Engineer: The target is a RiboL-PSP-HEPN domain-containing protein from Alphaproteobacteria.

Target sequence: MEEKDIADFMLKASKFEFFLVNRDASLAHTNAVGGLIVITGVNWTRVAQRVEANFPFHSFDFASSGFEIFAQTAPQYLVIKHDGRLGWDCDNEPIASWDWLLSRSYAQLRNNVAHGNKHQMPAPFTYDRTARFLPAGIALMNFIANRVFSEIDWDTPIFS

Starting minibinder: MENLTMDEFVEEFLKILKKDGAEDMIKVVKEEKEKYDSSDYSEEEKLLAMQELMYLYFMFFKN

Structure prediction before any mutation:
Amino acid sequence: MEEKDIADFMLKASKFEFFLVNRDASLAHTNAVGGLIVITGVNWTRVAQRVEANFPFHSFDFASSGFEIFAQTAPQYLVIKHDGRLGWDCDNEPIASWDWLLSRSYAQLRNNVAHGNKHQMPAPFTYDRTARFLPAGIALMNFIANRVFSEIDWDTPIFS
Amino acid sequence: MENLTMDEFVEEFLKILKKDGAEDMIKVVKEEKEKYDSSDYSEEEKLLAMQELMYLYFMFFKN
């Protein structure tokens, strides 16, 4: 169901991002919290550099990738309009680099899913548009893990 | 990163969670720790599992 699909995506995104920073600590943003060093995010620019070095963006075959939609458009994001009402906006500029694809398309999808913004969405939000990005997000995670970092088993459960 | 054991890591993680009022995550962390305590996983594998759980909390549940 749609809630299950969202939860499954969140868990995969968490495992993917943790895989990246565990494989290469230079891909992490960190901060000290209490007695621990906490990862506060992924450095998507550095991830994008690793992807670009192996698969130049402008010659990449997006049509067969399973995540072409990320290169064509970014997911919508919630804004406060000048009249104070909530609305949706999107970046209409084409995605022109791996950095933009990761930081604008993937990261926005992840933020939309993680924060549940779609449940407070004003018209004209469509749940179908978000649902189309989820398979693309999973395909992108697999592509980067498998093809850039040579890891097939990146999403194996530690706990099971 | 420092050479913490799973027990030391969880102790610090629970302090953060208590400060945040994250009662559901506190339950999850304690349950996972108990599961790993009874396992034959290495100390490194146990620590990695808790670090992944902390990543999930900070990136997807903490607001």
């Amino acid at each position: 169901m749609e809630e299950k699909d969202i939860a499954d995506f969140m868990l995969k995104a968490s495992k993917f991002e943790f895989f990246l920073v565990n494989r290469d600590a230079s891909l992490a943003h960190t901060n000290a919290v209490g007695g621990l060093i906490v990862i506060t995010g992924v450095n998507w620019t550095r991830v994008a550099q690793r992807v670009e070095a192996n698969f130049p963006f402008h010659s990449f075959d997006f049509a067969s990738s399973g995540f072409e939609i990320f290169a064509q458009t970014a997911p919508q994001y919630l804004v406060i309009k000048h009249d104070g009402r909530l609305g949706w906006d999107c970046d209409n500029e084409p995605i022109a680099s791996w950095d933009w694809l990761l930081s604008r398309s993937y990261a926005q999808l992840r933020n939309n899913v993680a924060h549940g913004n779609k449940h407070q969405m004003p018209a004209p939000f469509t749940y179908d548009r978000t649902a189309r990005f989820l398979p693309a997000g999973i395909a992108l995670m697999n592509f980067i893990a498998n093809r850039v970092f040579s890891e097939i088993d990146w999403d194996t459960p530690i706990f099971s | 990163m420092e050479n913490l054991t799973m027990d030391e890591f969880v102790e610090e993680f629970l302090k953060i969670l208590k400060k945040d009022g994250a009662e559901d995550m506190i339950k999850v962390v304690k349950e996972e720790k108990e599961k790993y305590d009874s396992s034959d996983y290495s100390e490194e594998e146990k620590l990695l599992a808790m670090q992944e759980l902390m990543y999930l909390y900070f990136m997807f549940f903490k607001n």

Analyst: All structures and binding outcomes here come from computation, not measurement.

Engineer: What happens with F58M and F60V in the binder's third helix?

Analyst: F58 lies against the target's V33 and V38, and F60 against its M10, A13, S14, R110 and A114. The modelled interaction gets weaker, and the mutant cannot be placed reliably. Removing both rings probably leaves hydrophobic surface uncovered, though either substitution could be responsible.

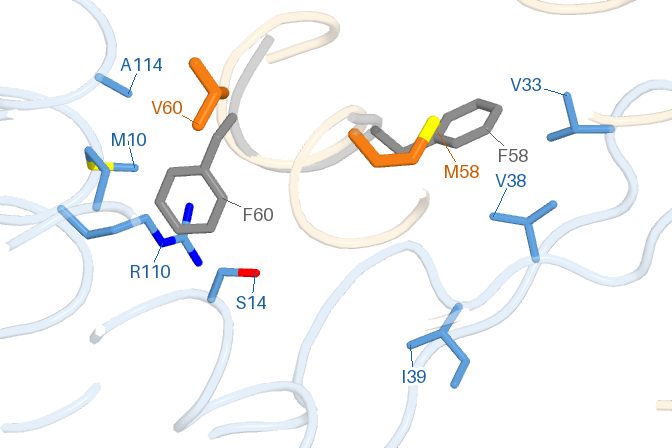
F60V and F58M near target M10, S14, V33 and V38, with old side chains gray, new ones orange and target residues blue. Here and below, any dashes link polar atoms that lie close in one sampled model; the text counts only contacts that most of the models share.

Engineer: And Y55L, in the same helix?

Analyst: Y55 touches the target's S14, E17, F18 and I39 and hydrogen-bonds to E17. The predicted loss is large, with no dependable bound structure. Leucine is shorter and lacks a hydroxyl, so it likely gives up both the ring's broad contact and the bond.

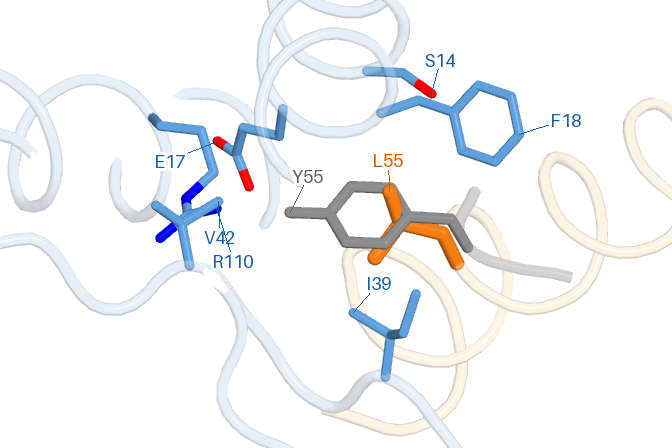
Y55L beside target S14, E17, F18 and I39.

Engineer: How about E12A with M54Y?

Analyst: The binder's E12, in the first helix, rests on target L36, and M54, in the third, on L36 and V38. The modelled interaction gets much weaker, and the binder's position becomes uncertain. A rigid tyrosine may not fit where methionine bends, but the shortened side chain at 12 could also contribute.

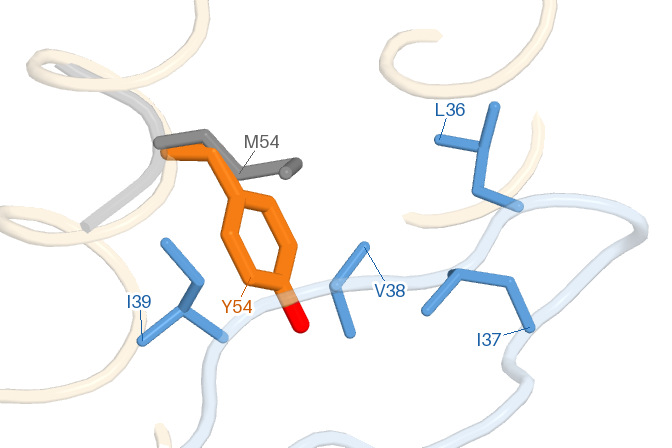
M54Y beside target L36 and V38.

Engineer: What do Q51V and F60W do together?

Analyst: In the binder's third helix, Q51 meets target F18, while F60 covers the patch around target M10 and A114. This is a predicted loss. V51 and W60 keep the same partners, so the contacts don't explain it. Valine's poor fit to helices and tryptophan's bulk are both possible causes.

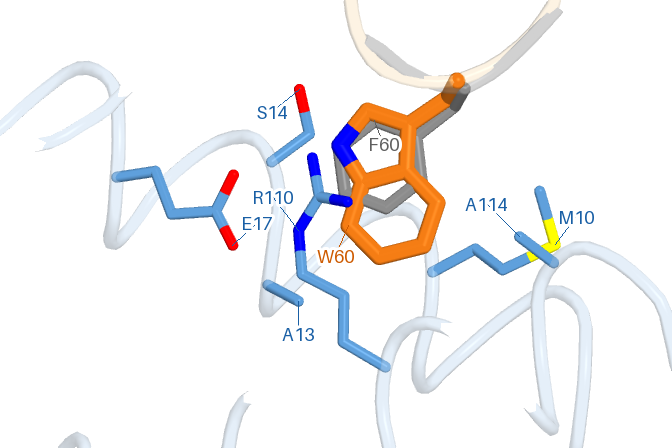
F60W among target M10, A13, S14, R110 and A114.

Engineer: Suppose the binder takes Y41F and M59R.

Analyst: Y41, in a loop, only grazes target I158, and M59, in the third helix, lies against target T40, G41 and R110. The result is a large predicted loss, without a trustworthy placement. Arginine would bring a long, positive side chain near R110, a plausible conflict, although Y41F is not tested separately.

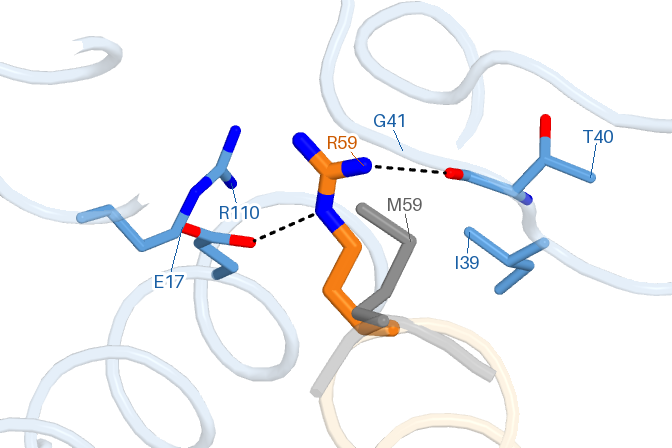
M59R near target T40, G41 and R110.

Engineer: What about E2Q with F58W?

Analyst: E2, in the binder's N-terminal loop, has no consistent partner, and F58 sits on target V33 and V38. The modelled interaction gets stronger, so this mutant replaces the starting design as the running best. Q2 touches target I37 and hydrogen-bonds to its backbone, while W58 keeps both valines and reaches T40. The binder's E12 also gains contact with target G35, including a backbone hydrogen bond. Wider ring coverage and the added bonds may both help, but neither substitution can be credited alone.

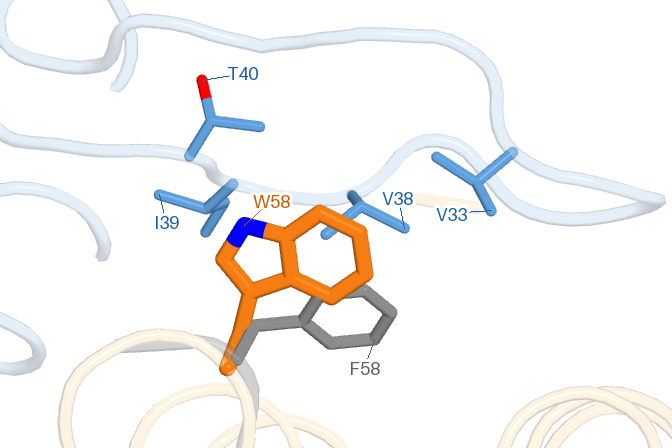
F58W against target V33, V38 and T40.

Engineer: Building on that, how does E52M fare?

Analyst: E52, in the binder's third helix, forms a salt bridge with target K15 and touches F18 and F159. The modelled interaction becomes far weaker. Methionine still reaches those residues but cannot pair with the lysine's charge, which is the likely cause. The binder's L56 also loses target L11, and its M59 loses target T40.

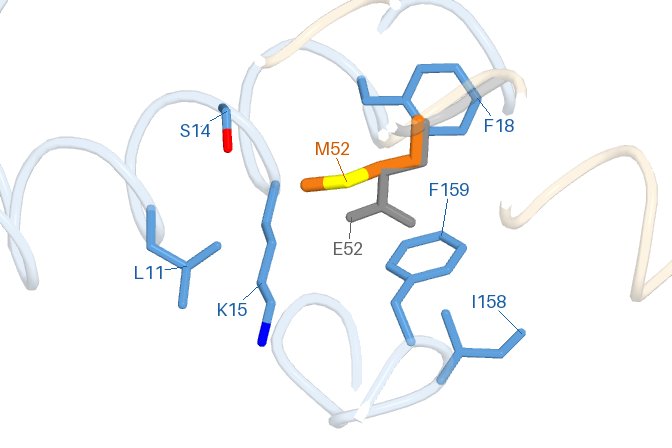
E52M near target K15, F18 and F159.

Engineer: And F9A combined with F60L?

Analyst: F9, in the binder's first helix, leans on target L36, and F60 now covers target M10, A13, S14 and R110. The pair gives a predicted loss. A9 hardly reaches L36, and L60 keeps only M10 while making a backbone hydrogen bond to target K118. The binder's M59 shifts from target T40 and G41 to M10, A13 and S14, and its M54 loses target V38. The smaller side chains seem to let the interface rearrange, though their shares are unclear.

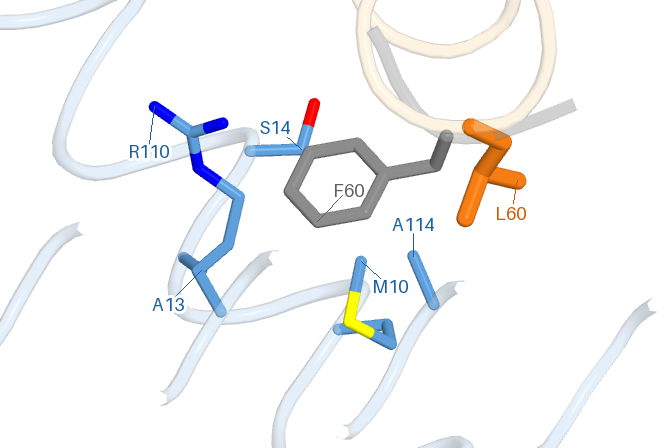
F60L near target M10, A13, S14 and R110.

Engineer: What follows from E12N and Y36F?

Analyst: The binder's E12 touches target G35 and L36 and hydrogen-bonds to the G35 backbone. Its Y36, in the second helix, hydrogen-bonds to the backbone of target I158. Predicted binding is essentially unchanged, and the running best stays. N12 retains only L36, and F36 settles against target F159. Both bonds disappear, so they may matter little, or the ring contact may compensate.

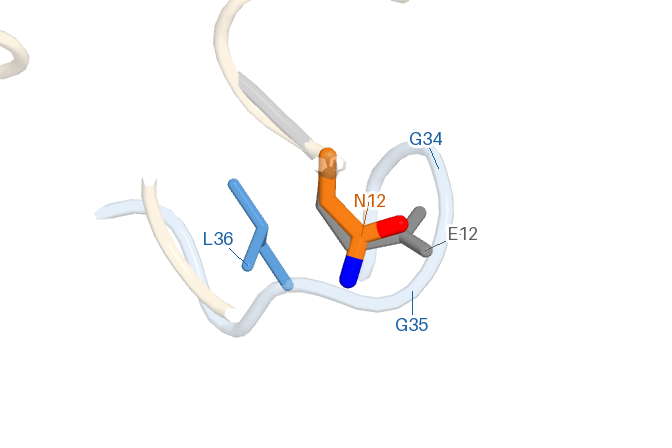
E12N beside target G35 and L36.

Engineer: What does M59Y do by itself?

Analyst: In the running best, M59 lies against target T40 and G41. The modelled interaction weakens sharply, and no convincing complex emerges. A large ring may simply lack room so close to the target's strand.

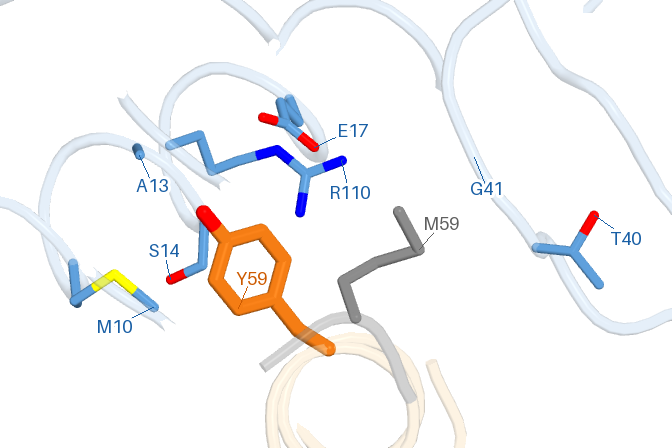
M59Y near target T40, G41 and R110.

Engineer: How do L53M and M54I turn out?

Analyst: These are neighbours in the binder's third helix, with L53 touching target F159 and M54 touching target L36 and V38. They bring a large predicted loss and an unresolved placement. Both stay hydrophobic, so shape probably matters. Isoleucine, like tyrosine earlier, may lack methionine's flexibility at 54, but neither replacement appears alone.

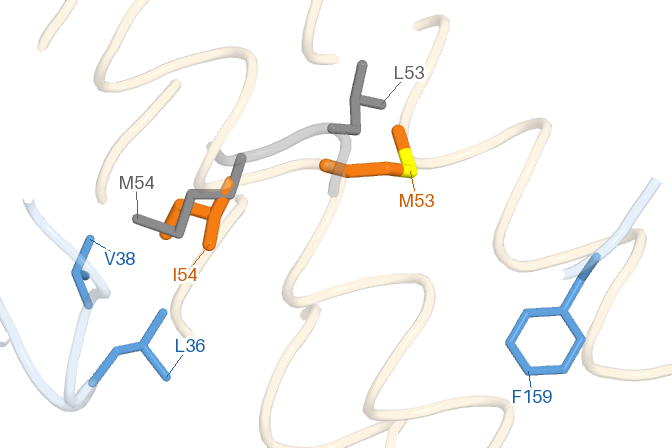
M54I and L53M near target L36, V38 and F159.

Engineer: And Q51M with F61M?

Analyst: The binder's Q51 touches target F18, and its F61, near the end of the third helix, touches target M10. This is a predicted gain, and both substitutions join the running best. M51 stays on F18, M61 has no lasting partner, and the binder's L48 loses F18. Methionine may suit that aromatic surface better than polar glutamine, but the contacts show no clear cause and the substitutions are not separated.

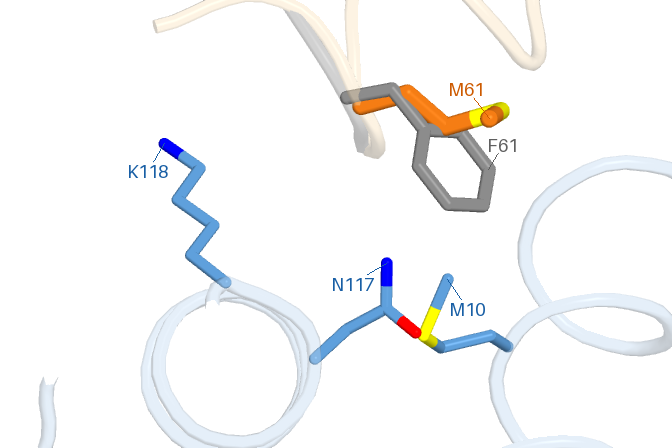
F61M near target M10, N117 and K118.

Engineer: In this background, what about Y55L with K62R?

Analyst: Y55 still bonds to target E17 and touches S14, F18 and I39. K62, in the binder's tail, makes a backbone hydrogen bond to target K118. The modelled interaction gets much weaker, leaving the binding arrangement in doubt. Y55L alone did the same earlier, so it is the likelier cause.

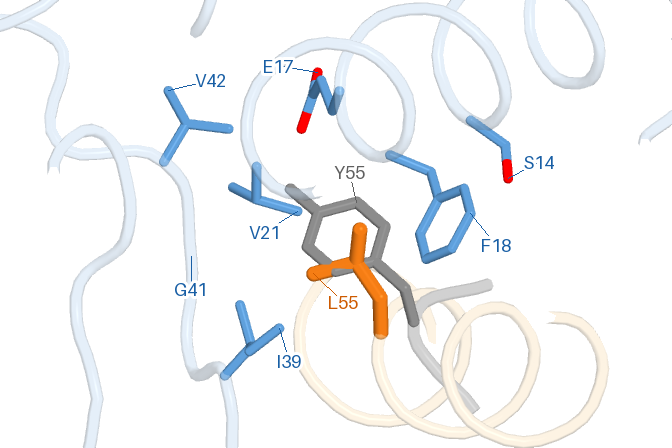
Y55L among target S14, E17, F18 and I39.

Engineer: Does reversing a charge with E32K matter?

Analyst: E32, in the binder's second helix, touches target F159. There is no real predicted change, so the substitution is not kept. K32 just brushes target S160, and the binder's E52 loses target I158. These contacts are probably peripheral.

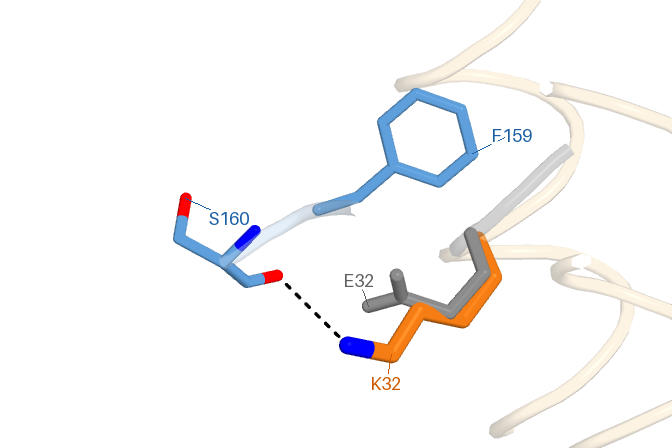
E32K near target F159 and S160.

Engineer: What about E52D?

Analyst: E52 pairs with target K15 and touches F18 and I158. The modelled interaction holds about level, and the running best keeps glutamate. Aspartate loses I158 but preserves the salt bridge and the F18 contact. Set beside the methionine result, this suggests that charge matters more than length here.

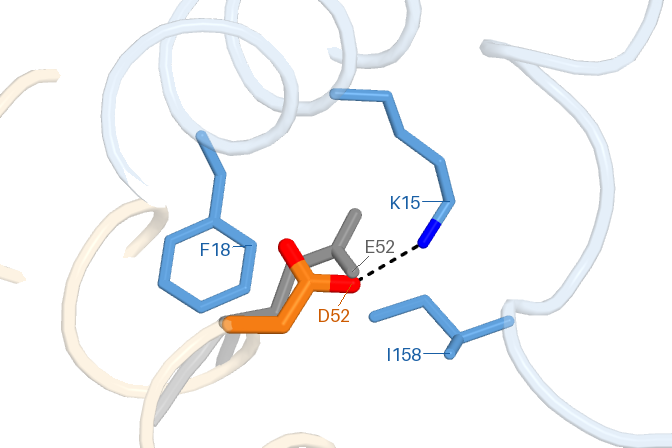
E52D near target K15, F18 and I158.

Engineer: And M59N?

Analyst: M59 still rests on target T40 and G41. The modelled interaction gets stronger, making this mutant the running best. N59 keeps T40, hydrogen-bonds to the backbone of target I39, and bonds through its own backbone to target R110. The binder's F60 gains target E17, while its E52 loses target I158. A compact amide probably fits and satisfies the strand's backbone where the larger tyrosine and arginine could not.

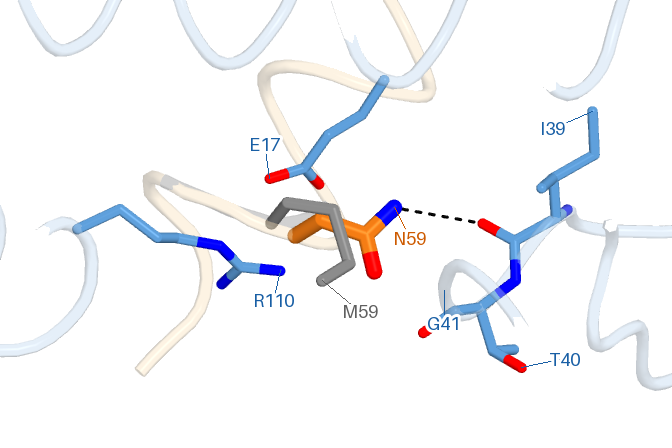
M59N near target I39, T40, G41 and R110.

Engineer: Which design comes out best overall?

Analyst: That one, carrying E2Q, Q51M, F58W, M59N and F61M. Its predicted gain over the start is large, and its interface is confidently modelled.

Final sequence: MQNLTMDEFVEEFLKILKKDGAEDMIKVVKEEKEKYDSSDYSEEEKLLAMMELMYLYWNFMKN

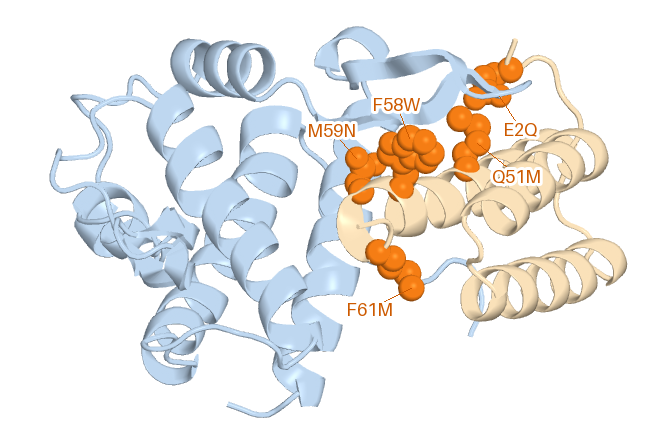
The final complex, with the target pale blue, the binder pale orange and side chains that differ from the start as orange spheres.

Engineer: So what does this target want from a binder?

Analyst: The predictions favor an interface carried by the binder's third helix. The clearest preferences are tyrosine at 55 for target E17 and F18, an acidic residue at 52 for target K15, and a small polar asparagine at 59 for the backbone of target I39.

Support from paired substitutions is less certain. It favors tryptophan at 58 over target V33, V38 and T40, phenylalanine at 60 by target M10 and S14, and methionine at 51 against target F18. It also favors M54 and F9 around target L36, and Q2 by target I37.

The predictions argue against leucine at 55, removing the charge at 52, and bulky side chains at 59, and more tentatively against reshaping 54 or 60. Binder positions 12, 32 and 36 appear more tolerant, at least of asparagine, lysine and phenylalanine respectively.